Student: How does a small protein grip a surface where aromatic rings and prolines lie beside charged side chains? That is the problem posed by this site on the regulatory protein SoxS from Rhodobacterales.

The target sequence is: MSMPRFLLPLVSLALILAEGPMRAQSLELVMVEQVGCSYCAAWHREIGPAYPKTDEGRAAPLRVMQLRDMPGELDLAQRARFTPTFLLISEGREIARLEGYPGADFFWPILAKMIEDASPATQSEAPGSGRGEDQ

The starting minibinder, 68 residues long, is: DRARRIRSFRQWLRMLRDNPEARSMSLLPRPDPAILRNVDRMSDDEILRAYEEFKREFYARLGMTPPQ

Here is the predicted structure of the unmutated complex.
């Protein structure tokens, strides 16, 4: 009994390169918190459940960090000194921040503005964005 | 709701009073220092009036119309 069928013995199904081109805006929203922070708890109650489902949350996914354990790889304009502090991070660098949680009525429009300002070239003058120069 | 707004705004004012170094918020109006000093003595109606004034100033800085 020979093996007449050339079963594809190999598995060359593999063009897995579709991880979509990340825009120039690889943003994160870092929330700096600590144990016992009631304003942090308010944010998690009022914003947290909806956050990943919003345009803002998709543009700047949440990353939670502890105030005592801030990683050294982030390039911050200054240390976070109280909680909550929200840092808009692009490529490991702080580009905006919101210190404190002013309630949902103000959190969303502040965040939207911070995200909008993070990409002036992609919003108003980006006829051929992605050339490597940002101006 | 109204009661939640008053409670959240009062807590926000207390946070600003207790953390005078919270200054990275160029988009937010700064409350009157007298309001911060007196926050624990303000009635709910006084807090609500301060909230509505702050909201108007906030949206004016953004060039936006306040929501209802």
């Amino acid at each position: 009994m020979s093996m007449p069928r050339f079963l594809l013995p190999l598995v060359s199904l593999a063009l897995i390169l579709a991880e979509g081109p990340m825009r120039a805006q690889s943003l994160e929203l870092v929330m700096v918190e600590q144990v016992g922070c009631s304003y942090c708890a308010a944010w998690h109650r009022e914003i947290g459940p909806a956050y990943p489902k919003t345009d803002e949350g998709r543009a700047a996914p949440l990353r939670v960090m502890q105030l005592r354990d801030m990683p050294g790889e982030l390039d911050l304009a200054q240390r976070a000194r109280f909680t909550p502090t929200f840092l808009l991070i692009s490529e490991g660098r702080e580009i905006a921040r919101l210190e404190g949680y002013p309630g949902a009525d103000f959190f969303w429009p502040i965040l939207a503005k911070m995200i909008e300002d993070a990409s002036p070239a992609t919003q108003s003058e980006a006829p051929g964005s992605g050339r490597g120069e940002d101006q | 709701d109204r009661a939640r707004r008053i409670r959240s705004f009062r807590q926000w004012l207390r946070m600003l009073r207790d953390n005078p170094e919270a200054r990275s918020m160029s988009l937010l109006p700064r409350p009157d220092p007298a309001i911060l000093r007196n926050v624990d003595r303000m009635s709910d109606d006084e807090i609500l009036r301060a909230y509505e004034e702050f909201k108007r100033e906030f949206y004016a800085r953004l060039g936006m119309t306040p929501p209802q």

Tutor: It has to cover the greasy surface while leaving the charges either water or a partner. The starting design meets the site with its first helix, a loop and its third helix. All the structures and effects we discuss are computed predictions, and real binding may differ.

Student: What happens with Asn19 to Gln and Phe58 to Arg together?

Tutor: The binder's loop residue Asn19 rests on target Phe82, while Phe58, in the third helix, covers target Phe106, Pro109 and Ile110. Predicted affinity is far lower, so the start remains our baseline. The variant has no reliable placement on the target. A charge on that nonpolar patch could be costly, but the two mutations cannot be judged separately.

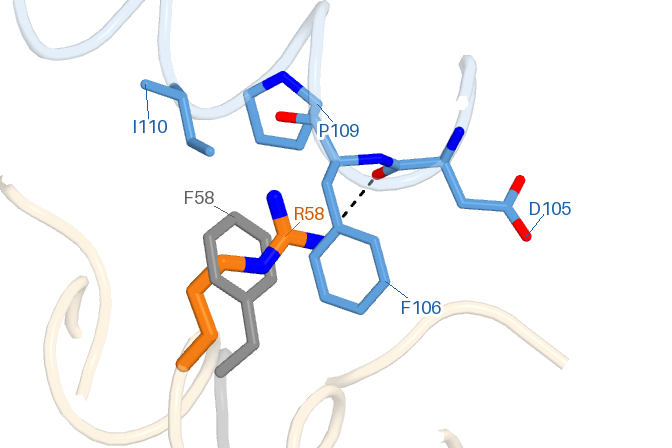
Phe58 to Arg near target Asp105, Phe106, Pro109 and Ile110, with the old side chain gray, the new one orange and target residues blue. Here and below, any dashes link polar atoms that lie close in one sampled model; the discussion ignores those that don't recur across predictions.

Student: And Tyr51 to Trp?

Tutor: Tyr51, in the binder's third helix, hydrogen-bonds to target Asp105 and lies against it and Phe106. Predicted affinity is about the same, and the baseline stands. Trp keeps the packing without the hydrogen bond, while binder Glu21 and Met25 pick up target Phe82 and Arg97, respectively. That bond may be dispensable when a large ring remains.

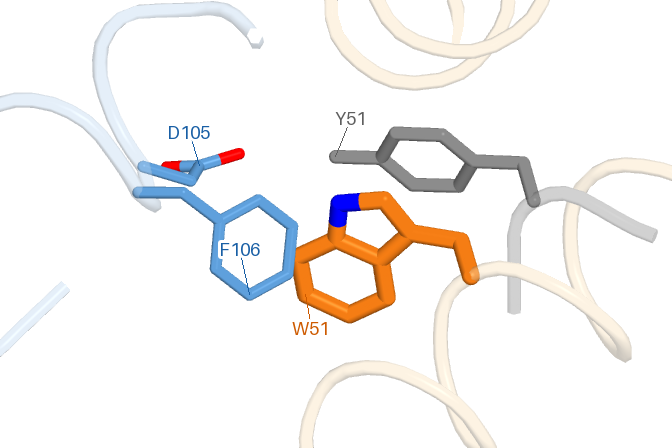
Tyr51 to Trp beside target Asp105 and Phe106.

Student: What about Lys55 to Leu, a turn along that helix?

Tutor: Lys55 leans on target Phe106. The variant is expected to be a weaker binder. Leu still touches that ring, and binder Leu28 now does too, so the contacts don't explain the loss.

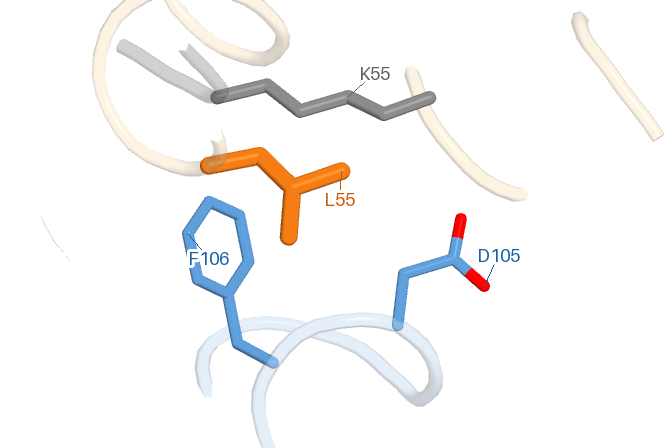
Lys55 to Leu with target Asp105 and Phe106.

Student: How does Arg5 to Glu fare?

Tutor: Arg5, in the binder's first helix, forms a salt bridge with target Asp105. The mutation is predicted to destabilize the complex. No trustworthy pose emerges, but reversing the charge plausibly turns attraction into repulsion.

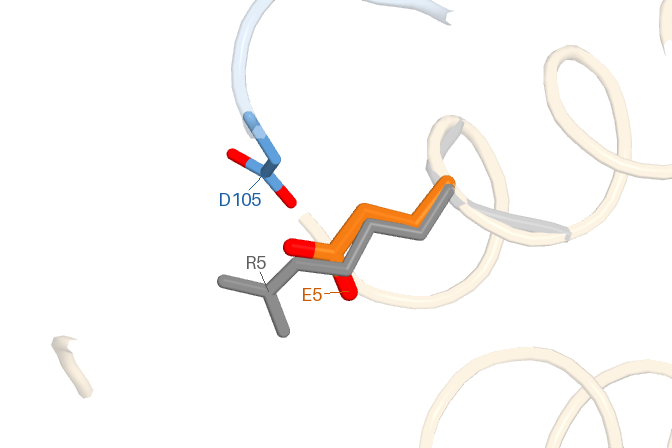
Arg5 to Glu near target Asp105, with the variant laid onto the earlier design's pose.

Student: And Phe58 to Met?

Tutor: Phe58 sits over target Phe106, Pro109 and Ile110. Predicted affinity hardly moves, so Phe stays. Met reaches the same residues, and binder Leu62 adds contact with target Ile110. A flexible hydrophobic chain can apparently stand in for the ring.

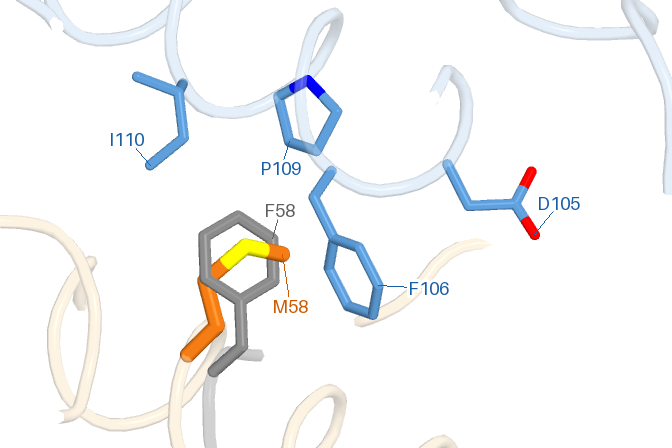
Phe58 to Met among target Asp105, Phe106, Pro109 and Ile110.

Student: What does Lys55 to Asp do?

Tutor: It reverses the charge of the side chain lying on target Phe106. The variant is expected to bind about as well as the baseline, which stays. Asp also touches Phe106, suggesting that this contact does not require a positive charge.

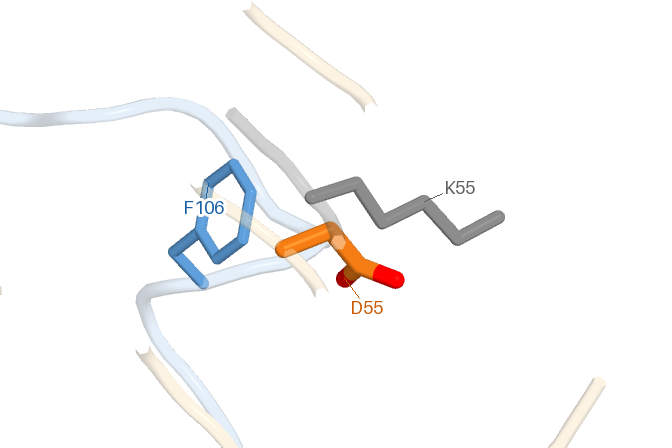
Lys55 to Asp next to target Phe106.

Student: And Phe54 to Trp?

Tutor: Phe54 is another third-helix residue pressed against target Phe106. Predicted affinity is lower with Trp, and the binder's position becomes uncertain. The larger ring may not fit the available space.

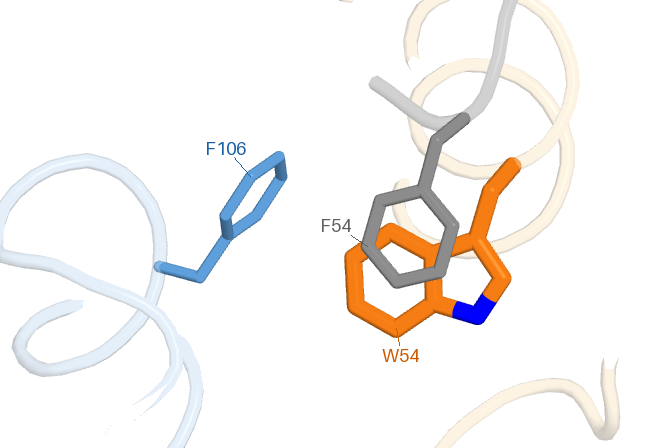
Phe54 to Trp beside target Phe106.

Student: What about Lys55 to Arg?

Tutor: Again, the lysine's partner is target Phe106. This variant is expected to be a far stronger binder and becomes the baseline. Arg keeps the contact, and binder Arg4 gains a salt bridge with target Asp105. The flat guanidinium group may suit the aromatic ring better than Lys, Leu or Asp does, and the new bridge may contribute too.

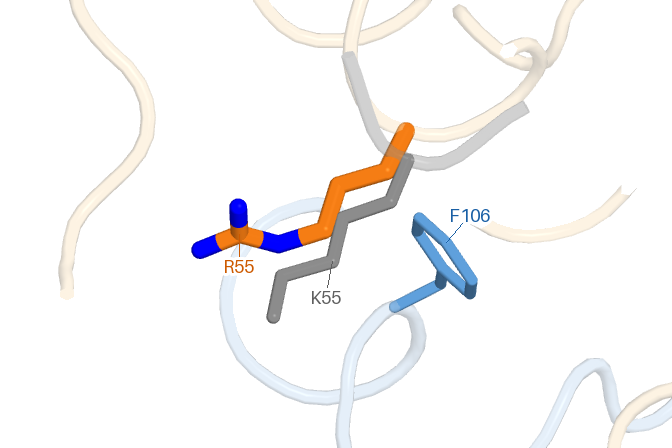
Lys55 to Arg next to target Phe106.

Student: What follows from Arg4 to Ala?

Tutor: Arg4 makes that bridge to target Asp105 from the first helix. Trimming it is predicted to destabilize the complex. Ala has no lasting contact with the target, which supports the idea that the bridge is useful.

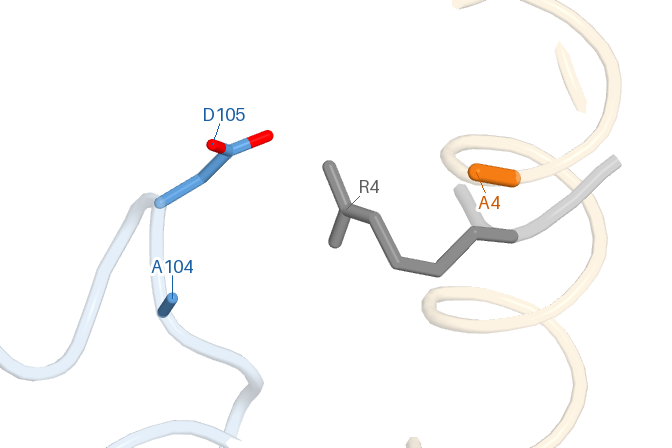
Arg4 to Ala near target Ala104 and Asp105.

Student: And Met15 to Ile?

Tutor: Met15, further along the first helix, lies against target Tyr39 and Gly100. Predicted affinity is much lower. Ile keeps Tyr39 but loses Gly100, and binder Leu28 comes away from target Pro102. A shorter side chain that branches near the backbone probably fills this spot poorly.

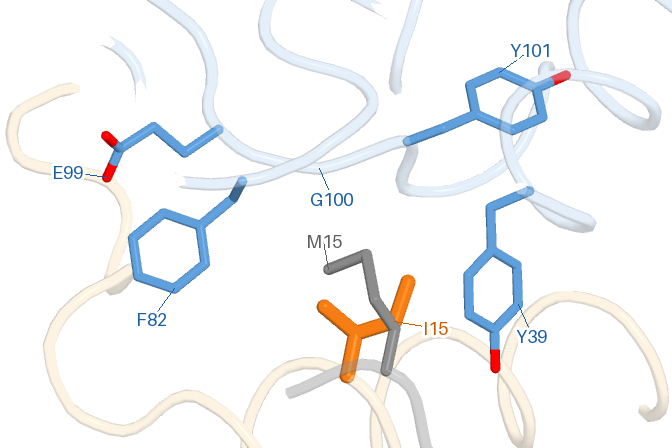
Met15 to Ile with target Tyr39, Phe82, Glu99, Gly100 and Tyr101.

Student: How about Ser24 to Ala with Leu28 to Val?

Tutor: Both are in the binder's loop. In this baseline Ser24 has no persistent partner, while Leu28 spans target Pro102 and Ile110. The pair is predicted to destabilize the complex greatly. Ala finds no steady partner either, Val reaches only Ile110, and binder Arg4 loses its bridge. Shortening Leu28 is a likely cause, though this variant doesn't isolate it.

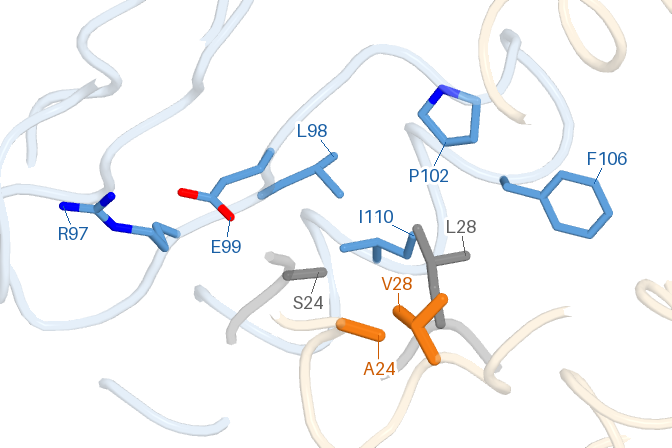
Leu28 to Val and Ser24 to Ala with target Arg97, Leu98, Glu99, Pro102, Phe106 and Ile110.

Student: And Tyr51 to Leu?

Tutor: Here Tyr51 hydrogen-bonds to target Asp105 and rests on Phe106. The variant is expected to be a far weaker binder. Leu only grazes those residues. The first helix also changes partners: binder Arg5 takes over the Asp105 bridge from Arg4, while Arg4 touches target Glu46 and binder Ser8 hydrogen-bonds to it. Since Trp is tolerated in the starting design, losing the broad ring probably matters more than losing the hydroxyl.

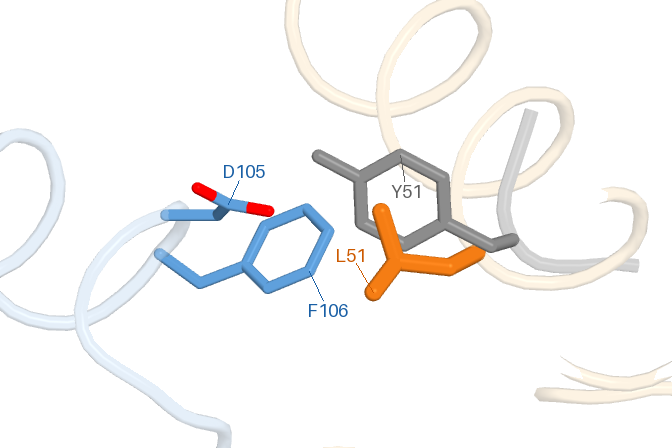
Tyr51 to Leu beside target Asp105 and Phe106.

Student: What happens with Trp12 to Tyr plus Met25 to Ser?

Tutor: Trp12, in the first helix, covers target Tyr101 and Pro102, and the loop's Met25 touches target Arg97. Predicted affinity is higher, and both mutations enter the baseline. Tyr keeps the same partners as Trp, while Ser just brushes target Leu98. Binder Ser24 now hydrogen-bonds with the backbone of target Glu99, including through its own backbone, and binder Leu28 reaches target Phe106. The loop may be seated better, but neither mutation can take the credit alone.

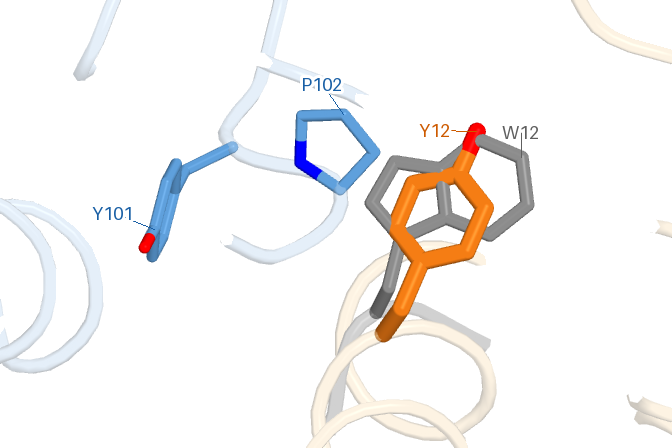
Trp12 to Tyr with target Tyr101 and Pro102.

Student: And Tyr51 to His?

Tutor: Tyr51 still bonds to target Asp105 and touches Phe106. With His, the design is expected to be a weaker binder. Yet both interactions survive, binder Arg5 gains a bridge to Asp105, and binder Ser8 hydrogen-bonds to target Glu46. The contacts alone don't account for this, though a need for a large ring would fit Trp, Leu and His alike.

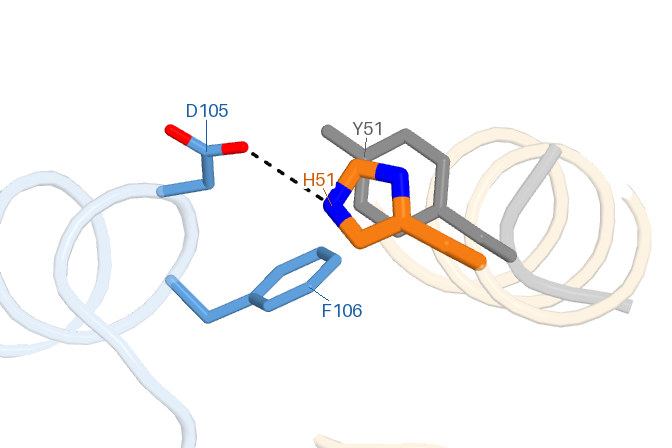
Tyr51 to His beside target Asp105 and Phe106.

Student: What about Ser24 to Val with Phe54 to Gln?

Tutor: Ser24 bonds to the backbone of target Glu99, and Phe54 meets target Phe106. Predicted affinity is essentially unchanged, so neither mutation is kept. Val trades those bonds for packing against target Leu98 and Pro102. Gln still touches Phe106, joined by binder Phe9. Binder Arg23 loses its bond to target Glu99, and binder Leu27 leaves target Lys113. Gains and losses may cancel.

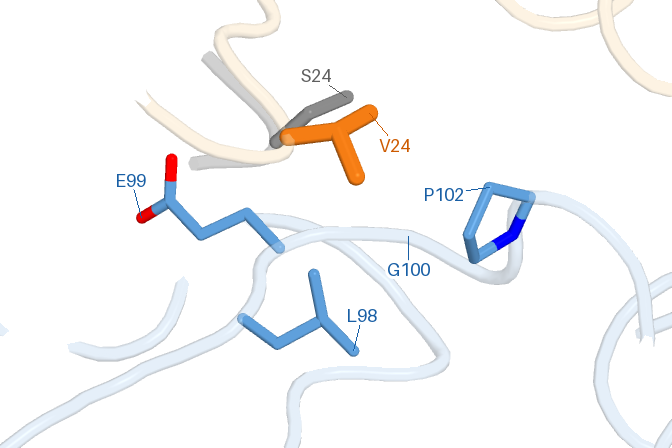
Ser24 to Val near target Leu98, Glu99, Gly100 and Pro102.

Student: And Met15 to Phe?

Tutor: In this baseline Met15 contacts target Tyr39, Phe82 and Gly100. The mutation is predicted to stabilize the complex and is carried forward. Phe keeps those partners and adds target Glu99. Binder Gln11 and Asp18 gain hydrogen bonds to the target's Ser38 backbone and Tyr39, respectively, and binder Glu21 forms a salt bridge with target Arg81, although binder Leu62 leaves target Lys113. The ring probably fills this aromatic-lined spot more fully than Met, where Ile falls short.

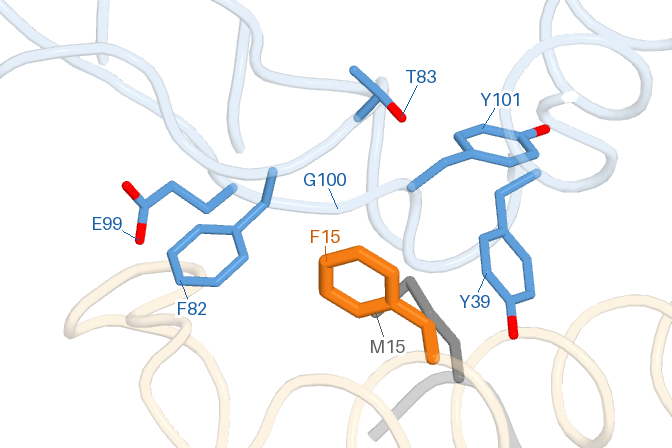
Met15 to Phe among target Tyr39, Phe82, Thr83, Glu99, Gly100 and Tyr101.

Student: Which design comes out best overall?

Tutor: That one, which combines Trp12 to Tyr, Met15 to Phe, Met25 to Ser and Lys55 to Arg. It is expected to be a far stronger binder than the start, and its interface is modelled with confidence.

Its sequence is: DRARRIRSFRQYLRFLRDNPEARSSSLLPRPDPAILRNVDRMSDDEILRAYEEFRREFYARLGMTPPQ

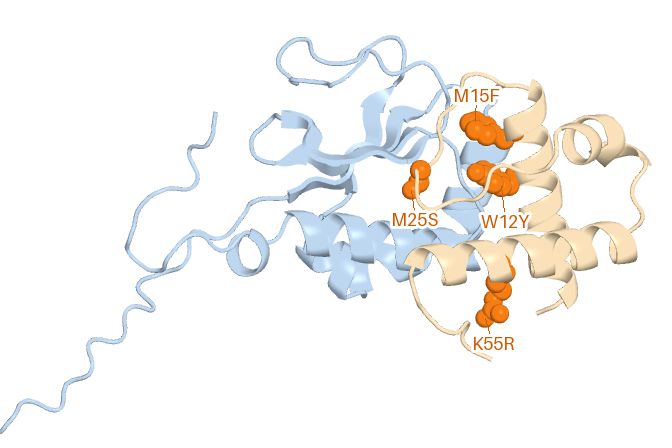
The whole final complex, with the target pale blue, the binder pale orange and side chains that differ from the start as orange spheres.

Student: So what does this target want from a binder?

Tutor: The predictions favor surrounding target Phe106 with a large aromatic at binder position 51, Phe at 54, Arg at 55 and a hydrophobic Phe or Met at 58. On the first helix, they favor Arg4 near target Asp105, Tyr12 over target Tyr101 and Pro102, and Phe15 against target Tyr39 and Phe82. The favored loop bonds to target Glu99 through Arg23 and Ser24, keeps Leu28 on target Pro102 and Ile110, and carries Ser25, which is assessed only alongside Tyr12.

They disfavor Ala at binder position 4, Glu at 5, Ile at 15, Leu or His at 51, Trp at 54 and Leu at 55. Val at 28 and Arg at 58 also look risky, though each appears only with another mutation.